# Mutating an antibody against a clostridial acetyltransferase

The site on this acetyltransferase from Clostridia posed a problem of mixed chemistry. Its strands and loops placed nonpolar side chains, which gain from burial, beside polar and charged groups, which need partners when they lose water. All structures and binding outcomes here were predicted by computation, not measured.

Target: MVLTPPVYFDHGDRISFGKHFYANTDLTILDENYVTFGDNVFLAPHVSIYTAGHPIDKDVRNLELEYAKAVTIGDNVWIGGNVVINPGVTIGSDVVIDSGSVVVKDIPSHVVAGGNPCHVIRQITDKDKNNWHTQLKEYEDDIEK

Starting antibody Fv: VH: QVQLQESGPGLVAPSQSLSITCTVSGFSLTSHDVNWVRQPPGKGLEWLGMIKTDGDTAYNSALKSRLSISKDNSKSQVFLKMNSLHTDDTARYYCARTEELSLDYWGQGTTVTVSS VL: DIVLTQSPASLSASVGETVTITCRASGNINEFLAWYQQKQGKSPQLLVYYASKLADGVPSRFSGSGSGTQYSLKINSLQPDDFGSYYCQHGDDGITFGGGTKLEIK

Computed backbone of the complex, before any changes:
């Protein structure tokens, strides 16, 4: 596990990390409810994860009420810089979240997603696998020279 | 309210070109991709191609040499052109919006008959 | 690249019965499968996306399931309004449809 300072965890004891977790600088987690990461999750700088919110209705909110909903992130997820993840979101496995996104609803597995509000941009497929394995082979061939 | 509506020529002679316009409302062509799908009488659905929010296009490989899709974002219009028509191109032509990797809203379709 | 094979091509059933329509993909599609209903003389309408999520306004007697290469649409307690054609679909910038399943009243 690699956490690159600074980091801020509101409680710190409601966060579960999988194997090979990496976070670049300025990770913020408000863990009023549980935040669960799977294996091989990579966070770019300035990622914020919020599990708490306030009622939209001003009169209910002025009673100083708030809600807390868990956030779950699957395996093999790359989250871009300056991404905000809102309460109650489930992100699947094999997911890329583009930088600057605001995730307000669940993101399925095997996609590239982005935007504000964050939405599915495209599938991750065997075309991506083939492309990146070709680039890997070229790199390995170069360093063996 | 999201709506799509196709407008086309109805009857076209073989070897000529088909032009169909899809007019959309309730969403921007800069926020959603739009697809063209046809259905010959009594047969299934066949995807023709699409135009993306950035203007990039993709086509059914079997028809690509005859197809051109374009749009005018400011007029909320998507255009389909098909060259070198055959009688087999007789079908109902639909435009449909992409949402969550599926086609959530469809137009009513317009029937095109290719006949001499 | 991906070919979708629907079965059966046609199916007769009575009101109140439960039916299942299948869609087989030529390769793994990771649950990116949608189902459409087309009533006679009408445009297709989205029923299911992401293999199992119901589109807004679709009755809960419709359900989608499957993974990998095998997918199904189940219709419980058939209503008169459910008769028509059903299509599965996969793809984003290369869309393909199944051949369709016609559901007829017995």
């Amino acid at each position: 596990m690699v956490l690159t300072p600074p980091v801020y965890f509101d409680h710190g004891d409601r966060i579960s990390f999988g194997k090979h977790f990496y976070a670049n600088t300025d990770l913020t987690i408000l863990d009023e409810n549980y935040v669960t990461f799977g294996d091989n999750v990579f966070l770019a700088p300035h990622v914020s994860i919020y599990t708490a919110g306030h009622p939209i209705d001003k009169d209910v909110r002025n009673l100083e009420l708030e809600y807390a909903k868990a956030v779950t992130i699957g395996d093999n997820v790359w989250i871009g810089g300056n991404v905000v993840i809102n309460p109650g979101v489930t992100i699947g496995s094999d997911v890329v979240i583009d930088s600057g996104s605001v995730v307000v609803k669940d993101i399925p597995s095997h996609v590239v997603a982005g935007g504000n509000p964050c939405h599915v941009i495209r599938q991750i497929t065997d075309k991506d696998k083939n492309n990146w394995h070709t680039q890997l082979k070229e790199y390995e061939d170069d360093i063996e020279k | 309210q999201v709506q799509l509506q196709e407008s086309g020529p109805g009857l076209v002679a073989p070897s000529q070109s088909l032009s169909i316009t899809c007019t959309v409302s309730g969403f921007s062509l800069t926020s959603h991709d739009v697809n063209w799908v046809r259905q010959p009488p009594g047969k299934g659905l066949e995807w023709l191609g699409m135009i993306k929010t950035d203007g990039d296009t993709a086509y059914n490989s079997a028809l690509k040499s005859r197809l051109s899709i374009s749009k005018d974002n400011s007029k909320s219009q998507v255009f389909l052109k098909m060259n070198s028509l055959h009688t087999d191109d007789t079908a109902r032509y639909y435009c449909a919006r992409t949402e969550e990797l599926s086609l959530d809203y469809w137009g009513q379709g317009t029937t095109v008959t290719v006949s001499s | 690249d991906i070919v979708l094979t629907q079965s059966p091509a046609s199916l007769s059933a009575s009101v109140g019965e439960t039916v299942t329509i299948t869609c087989r993909a030529s390769g793994n599609i990771n649950e990116f499968l949608a189902w459409y209903q087309q009533k006679q003389g009408k445009s297709p309408q989205l029923l299911v996306y992401y293999a199992s999520k119901l589109a807004d306004g679709v009755p809960s007697r419709f359900s989608g399931s499957g993974s990998g290469t095998q997918y199904s649409l189940k219709i419980n307690s058939l209503q008169p309004d459910d008769f028509g054609s059903y299509y599965c679909q996969h793809g984003d910038d290369g869309i393909t449809f199944g051949g369709g399943t016609k559901l007829e009243i017995k």

Numbering runs sequentially along each chain, and residues without a heavy-chain or light-chain label belong to the target. Each mutant was compared with the baseline, the best design up to that point.

## 1. Heavy-chain 101 and light-chain 30, 32, 92

Heavy-chain leucine 101 to isoleucine, with light-chain asparagine 30 to isoleucine, phenylalanine 32 to serine and aspartate 92 to glutamate, was strongly disfavored by the calculation. Heavy-chain Leu101, in CDR-H3, had rested against Val120 and Gln123, and light-chain Phe32, in CDR-L1, against His110, Val111 and Gln123. The mutant could not be placed reliably. Losing the aromatic ring may have contributed, although no mutation was isolated.

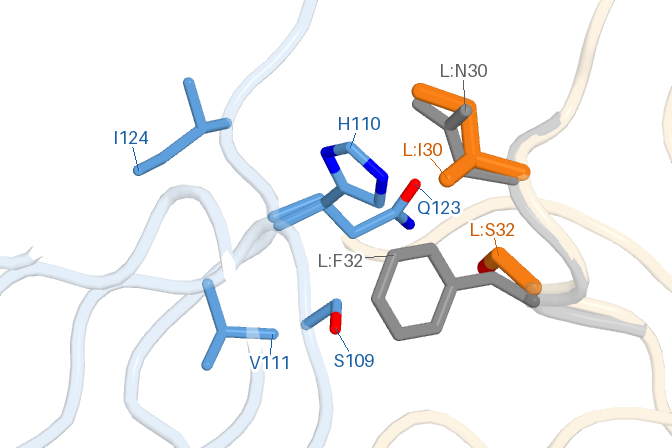
Light-chain phenylalanine 32 to serine and asparagine 30 to isoleucine are overlaid on the baseline pose near His110, Val111 and Gln123, with old side chains gray, new ones orange and target residues blue. Here and below, any dashes link polar atoms that lie close in one sampled model; the text follows the consensus of the predictions, so the two can differ.

## 2. Heavy-chain 101 and light-chain 30, 32, 92

With heavy-chain leucine 101 to phenylalanine and light-chain asparagine 30 to tryptophan, phenylalanine 32 to leucine and aspartate 92 to serine, predicted affinity decreased sharply. Light-chain Asn30 had lain against His110, and light-chain Asp92 had hydrogen-bonded to the Gln123 backbone. No dependable pose emerged, suggesting that hydrophobic bulk could not replace the original fit.

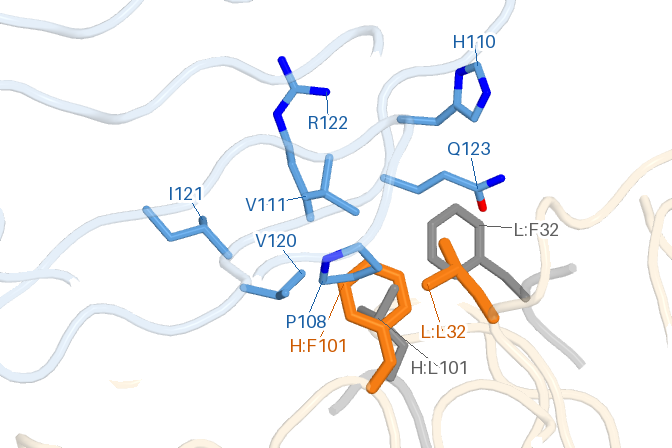
Light-chain phenylalanine 32 to leucine and heavy-chain leucine 101 to phenylalanine appear with Val111, Val120 and Gln123.

## 3. Heavy-chain 101 and light-chain 30, 50, 91

Heavy-chain leucine 101 to glycine, with light-chain asparagine 30 to lysine, tyrosine 50 to glutamate and glycine 91 to leucine, was computed to be highly unfavorable. The mutations removed the leucine covering Val120 and the CDR-L2 ring covering Pro108, and added bulk near Gln123. The binding mode became uncertain, plausibly through lost nonpolar packing.

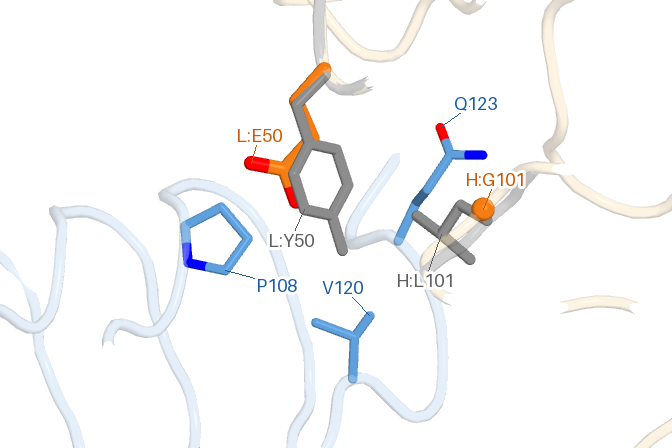
Heavy-chain leucine 101 to glycine and light-chain tyrosine 50 to glutamate are overlaid on the baseline pose near Pro108, Val120 and Gln123.

## 4. Heavy-chain 101 and light-chain 32, 50, 92

For heavy-chain leucine 101 to histidine, with light-chain phenylalanine 32 to tyrosine, tyrosine 50 to arginine and aspartate 92 to glycine, computed binding went down steeply. More polar groups replaced those that had packed against Val120, Val111 and Pro108. They may have been costly to bury, but no trustworthy structure was obtained.

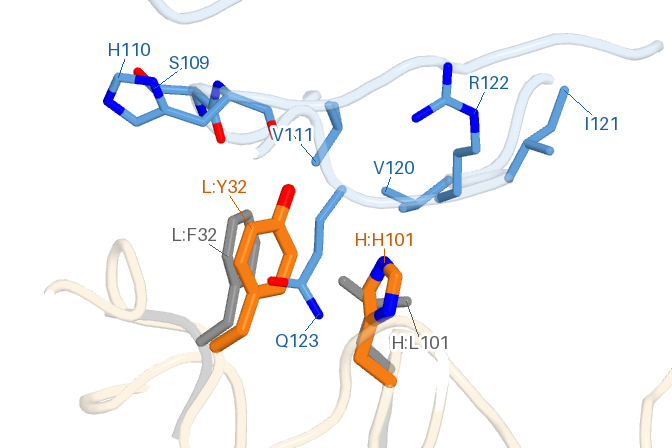
Light-chain phenylalanine 32 to tyrosine and heavy-chain leucine 101 to histidine are overlaid on the baseline pose near Val111, Val120 and Gln123.

## 5. Heavy-chain 31, 53, 100 and light-chain 93

Heavy-chain serine 31 to asparagine, threonine 53 to aspartate and glutamate 100 to methionine, with light-chain aspartate 93 to glutamate, increased predicted affinity and became the baseline. Heavy-chain Glu100 had only brushed Lys105 and Val120, whereas the methionine packed against Pro108, a plausible gain from pairing nonpolar surfaces. Heavy-chain Asn31 and Asp53 just reached His119, light-chain Glu93 made no lasting contact, and light-chain Phe32 left His110. Individual contributions remained unresolved.

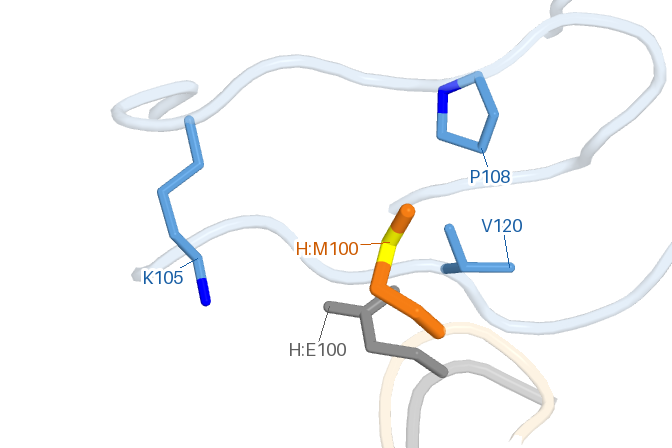
Heavy-chain glutamate 100 to methionine is shown with Lys105, Pro108 and Val120.

## 6. Heavy-chain 33, 52, 98

Heavy-chain aspartate 33 to leucine, lysine 52 to leucine and threonine 98 to aspartate were together favored by the calculation and carried forward. Heavy-chain Leu33, in CDR-H1, packed against Ile121 where aspartate had made no stable contact, suggesting a better hydrophobic match. Heavy-chain position 52 still only grazed Ile121, and 98 remained out of contact.

Elsewhere, heavy-chain Leu101 reached Arg122, and hydrogen bonds joined the heavy-chain Asn31 backbone to His119 and light-chain Asn30 to Gln123. Light-chain Asp92 lost its earlier bond to the Gln123 backbone.

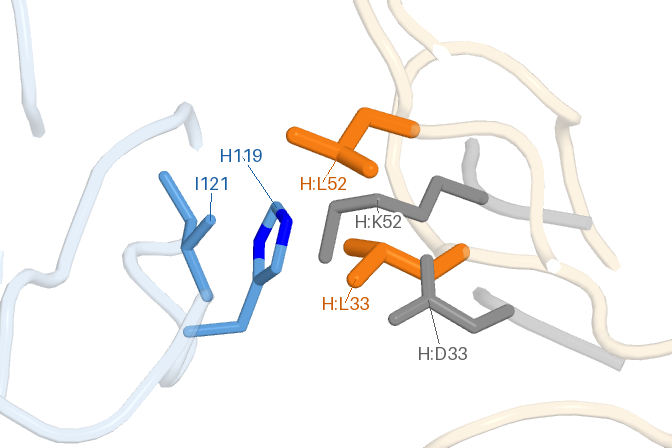
Heavy-chain aspartate 33 to leucine and lysine 52 to leucine are shown with His119 and Ile121.

## 7. Heavy-chain 31, 53 and light-chain 30, 32

Heavy-chain asparagine 31 to serine and aspartate 53 to serine, with light-chain asparagine 30 to glycine and phenylalanine 32 to tryptophan, lowered predicted affinity greatly. In the baseline, heavy-chain Asp53 had hydrogen-bonded to His119, and light-chain Asn30 to Gln123. Removing these partners, or crowding the space by Pro108 and Val111 with a larger ring, might explain why no pose was secure.

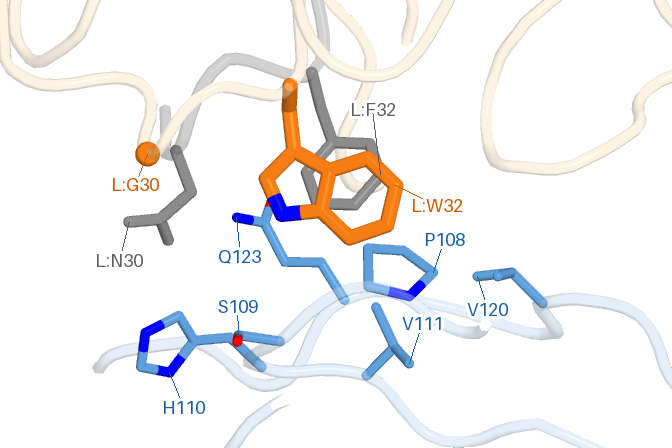
Light-chain phenylalanine 32 to tryptophan and asparagine 30 to glycine appear with Pro108, His110, Val111 and Gln123.

## 8. Light-chain 52

Light-chain serine 52 to asparagine left computed binding essentially unchanged and was not retained. Neither side chain at this CDR-L2 position engaged the target consistently.

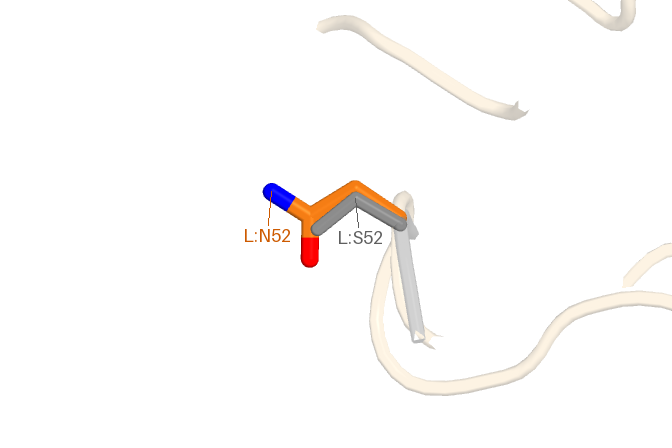
Light-chain serine 52 to asparagine is shown, with no target residue near enough to draw.

## 9. Heavy-chain 33 and light-chain 30, 93

Heavy-chain leucine 33 to tyrosine, with light-chain asparagine 30 to threonine and glutamate 93 to glutamine, was heavily disfavored by the calculation. Light-chain Glu93, in CDR-L3, had by then formed a salt bridge with Arg122, despite lying near the like-charged Asp128. Neutral glutamine could not preserve that pairing, but the contacts with Ile121 and Gln123 were also at stake, and the unreliable pose left the cause open.

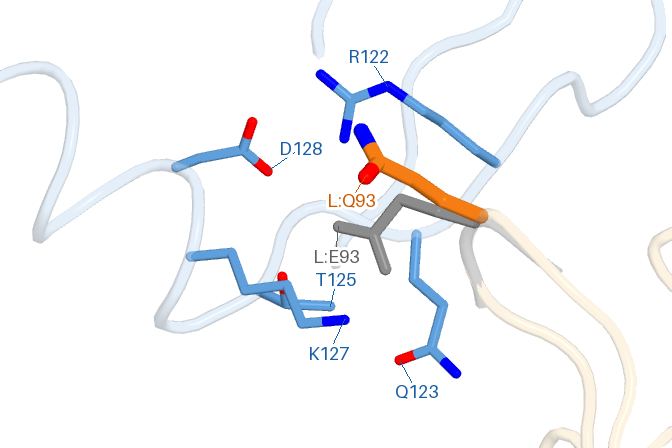
Light-chain glutamate 93 to glutamine is overlaid on the baseline pose near Arg122, Lys127 and Asp128.

## 10. Heavy-chain 31, 52, 53, 99

Computed binding went down with heavy-chain asparagine 31 to serine, leucine 52 to lysine, aspartate 53 to threonine and glutamate 99 to tyrosine. The hydrogen bonds from heavy-chain 31 and 53 to His119 faded to marginal contacts, as did the salt bridge from heavy-chain 99 to Lys105. Heavy-chain 52 left Ile121, and light-chain Asp92 lost a backbone-to-backbone bond with Gln123. Weaker anchoring at His119 was one possible cause.

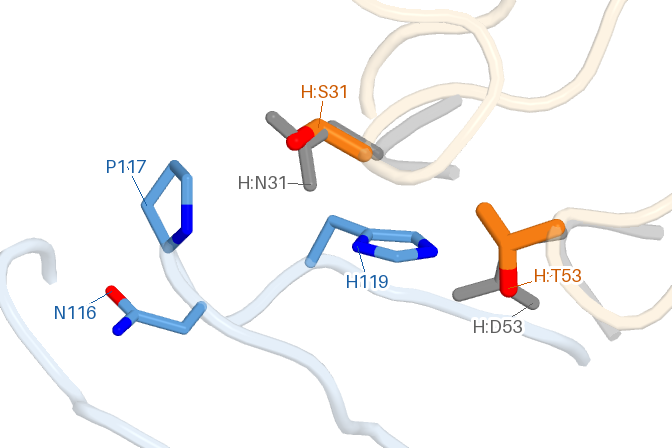
Heavy-chain asparagine 31 to serine and aspartate 53 to threonine are shown with Asn116, Pro117 and His119.

## 11. Heavy-chain 52, 53 and light-chain 29

Heavy-chain leucine 52 to glutamine and aspartate 53 to glycine, with light-chain isoleucine 29 to valine, were computed to be very unfavorable. Heavy-chain Leu52 and light-chain Ile29 had only skimmed the target, so suspicion fell on losing the CDR-H2 carboxylate that bonded to His119. No credible pose was available to confirm this.

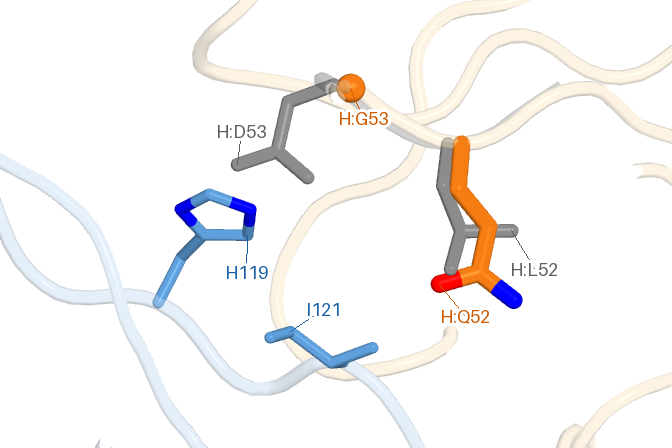
Heavy-chain leucine 52 to glutamine and aspartate 53 to glycine appear with His119 and Ile121.

## 12. Heavy-chain 101 and light-chain 50, 91, 93

With heavy-chain leucine 101 to isoleucine and light-chain tyrosine 50 to serine, glycine 91 to phenylalanine and glutamate 93 to glutamine, predicted affinity fell a long way. The backbone of light-chain Gly91 had hydrogen-bonded to Gln123, a close approach that a ring might obstruct. The ring against Pro108 and the charge facing Arg122 were also removed, and the complex could not be modelled with confidence.

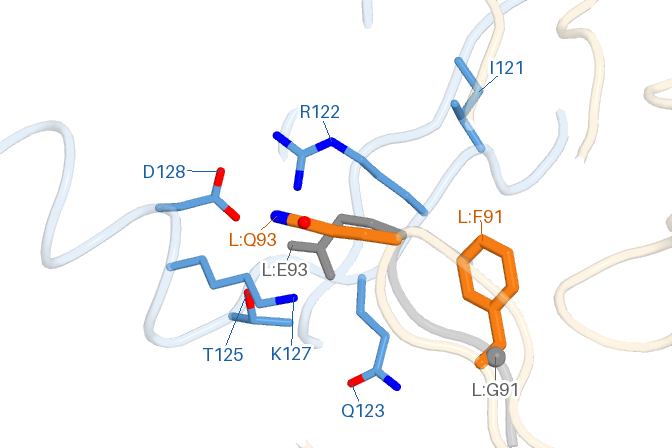
Light-chain glutamate 93 to glutamine and glycine 91 to phenylalanine are overlaid on the baseline pose near Arg122, Gln123 and Lys127.

## 13. Light-chain 32

Light-chain phenylalanine 32 to tyrosine, alone, was disfavored by the calculation. The ring still packed against Pro108, Val111 and Gln123, and gained a hydrogen bond to the Ser109 backbone. The contacts therefore did not explain the decline, though the new bond may not have repaid the cost of dehydrating a hydroxyl.

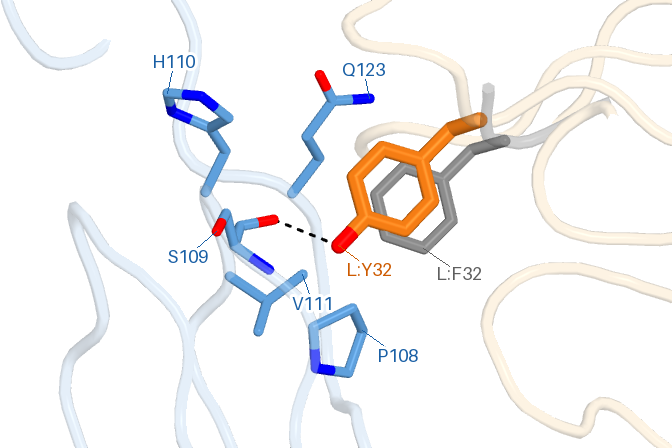
Light-chain phenylalanine 32 to tyrosine is shown with Pro108, Ser109, Val111 and Gln123.

## 14. Heavy-chain 99

Heavy-chain glutamate 99 to phenylalanine raised computed binding and was retained. The salt bridge with Lys105 disappeared, and the ring made no persistent target contact. Heavy-chain Asn31 exchanged its bond to His119 for one to the Asn116 backbone. The benefit may have been indirect, perhaps through the conformation of CDR-H3. Losing this salt bridge thus seemed an unlikely explanation for mutant 10.

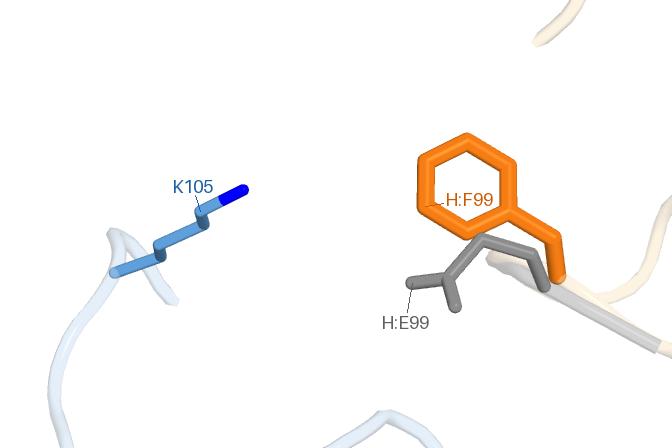
Heavy-chain glutamate 99 to phenylalanine is shown with Lys105.

## The resulting design and what the site favored

Mutant 14, combining the mutations of mutants 5, 6 and 14, was the best overall, with a confidently modelled interface and far higher predicted affinity than the start.

Final antibody: VH: QVQLQESGPGLVAPSQSLSITCTVSGFSLTNHLVNWVRQPPGKGLEWLGMILDDGDTAYNSALKSRLSISKDNSKSQVFLKMNSLHTDDTARYYCARDFMLSLDYWGQGTTVTVSS VL: DIVLTQSPASLSASVGETVTITCRASGNINEFLAWYQQKQGKSPQLLVYYASKLADGVPSRFSGSGSGTQYSLKINSLQPDDFGSYYCQHGDEGITFGGGTKLEIK

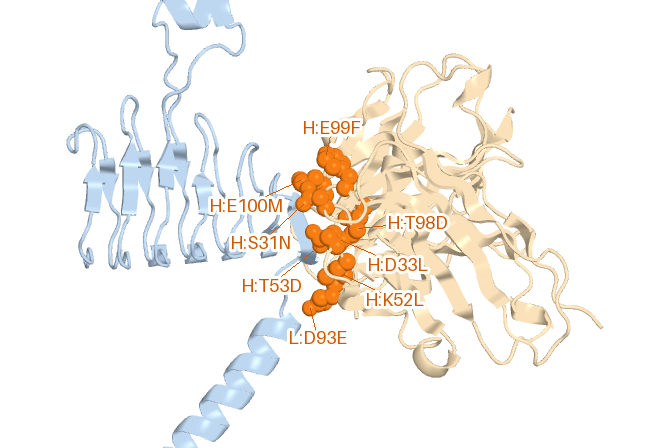
The final complex shows the target in pale blue, the antibody in pale orange and the mutated side chains as orange spheres.

The predictions favored hydrophobic side chains over the target's nonpolar residues: heavy-chain Leu33 on Ile121, Met100 and Leu101 around Pro108 and Val120, and light-chain Phe32 and Tyr50 around Pro108 and Val111. Polar partners completed the interface. Heavy-chain Asp53 bonded to His119, and heavy-chain Asn31 to the backbone of Asn116 and Pro117. Light-chain Asn30, His90 and the backbone of Gly91 and Asp92 held Gln123, while light-chain Glu93 paired with Arg122 and Lys127, and light-chain Asp1 with Lys127.

The calculation disfavored a hydroxyl on light-chain Phe32 and preferred phenylalanine to the salt-bridging glutamate at heavy-chain 99, so an extra polar contact was no guarantee of improvement. It also argued against replacing heavy-chain Leu101 or Asp53, or light-chain Asn30, Tyr50 or Glu93, and against enlarging light-chain Gly91, although those positions were only ever mutated in combination.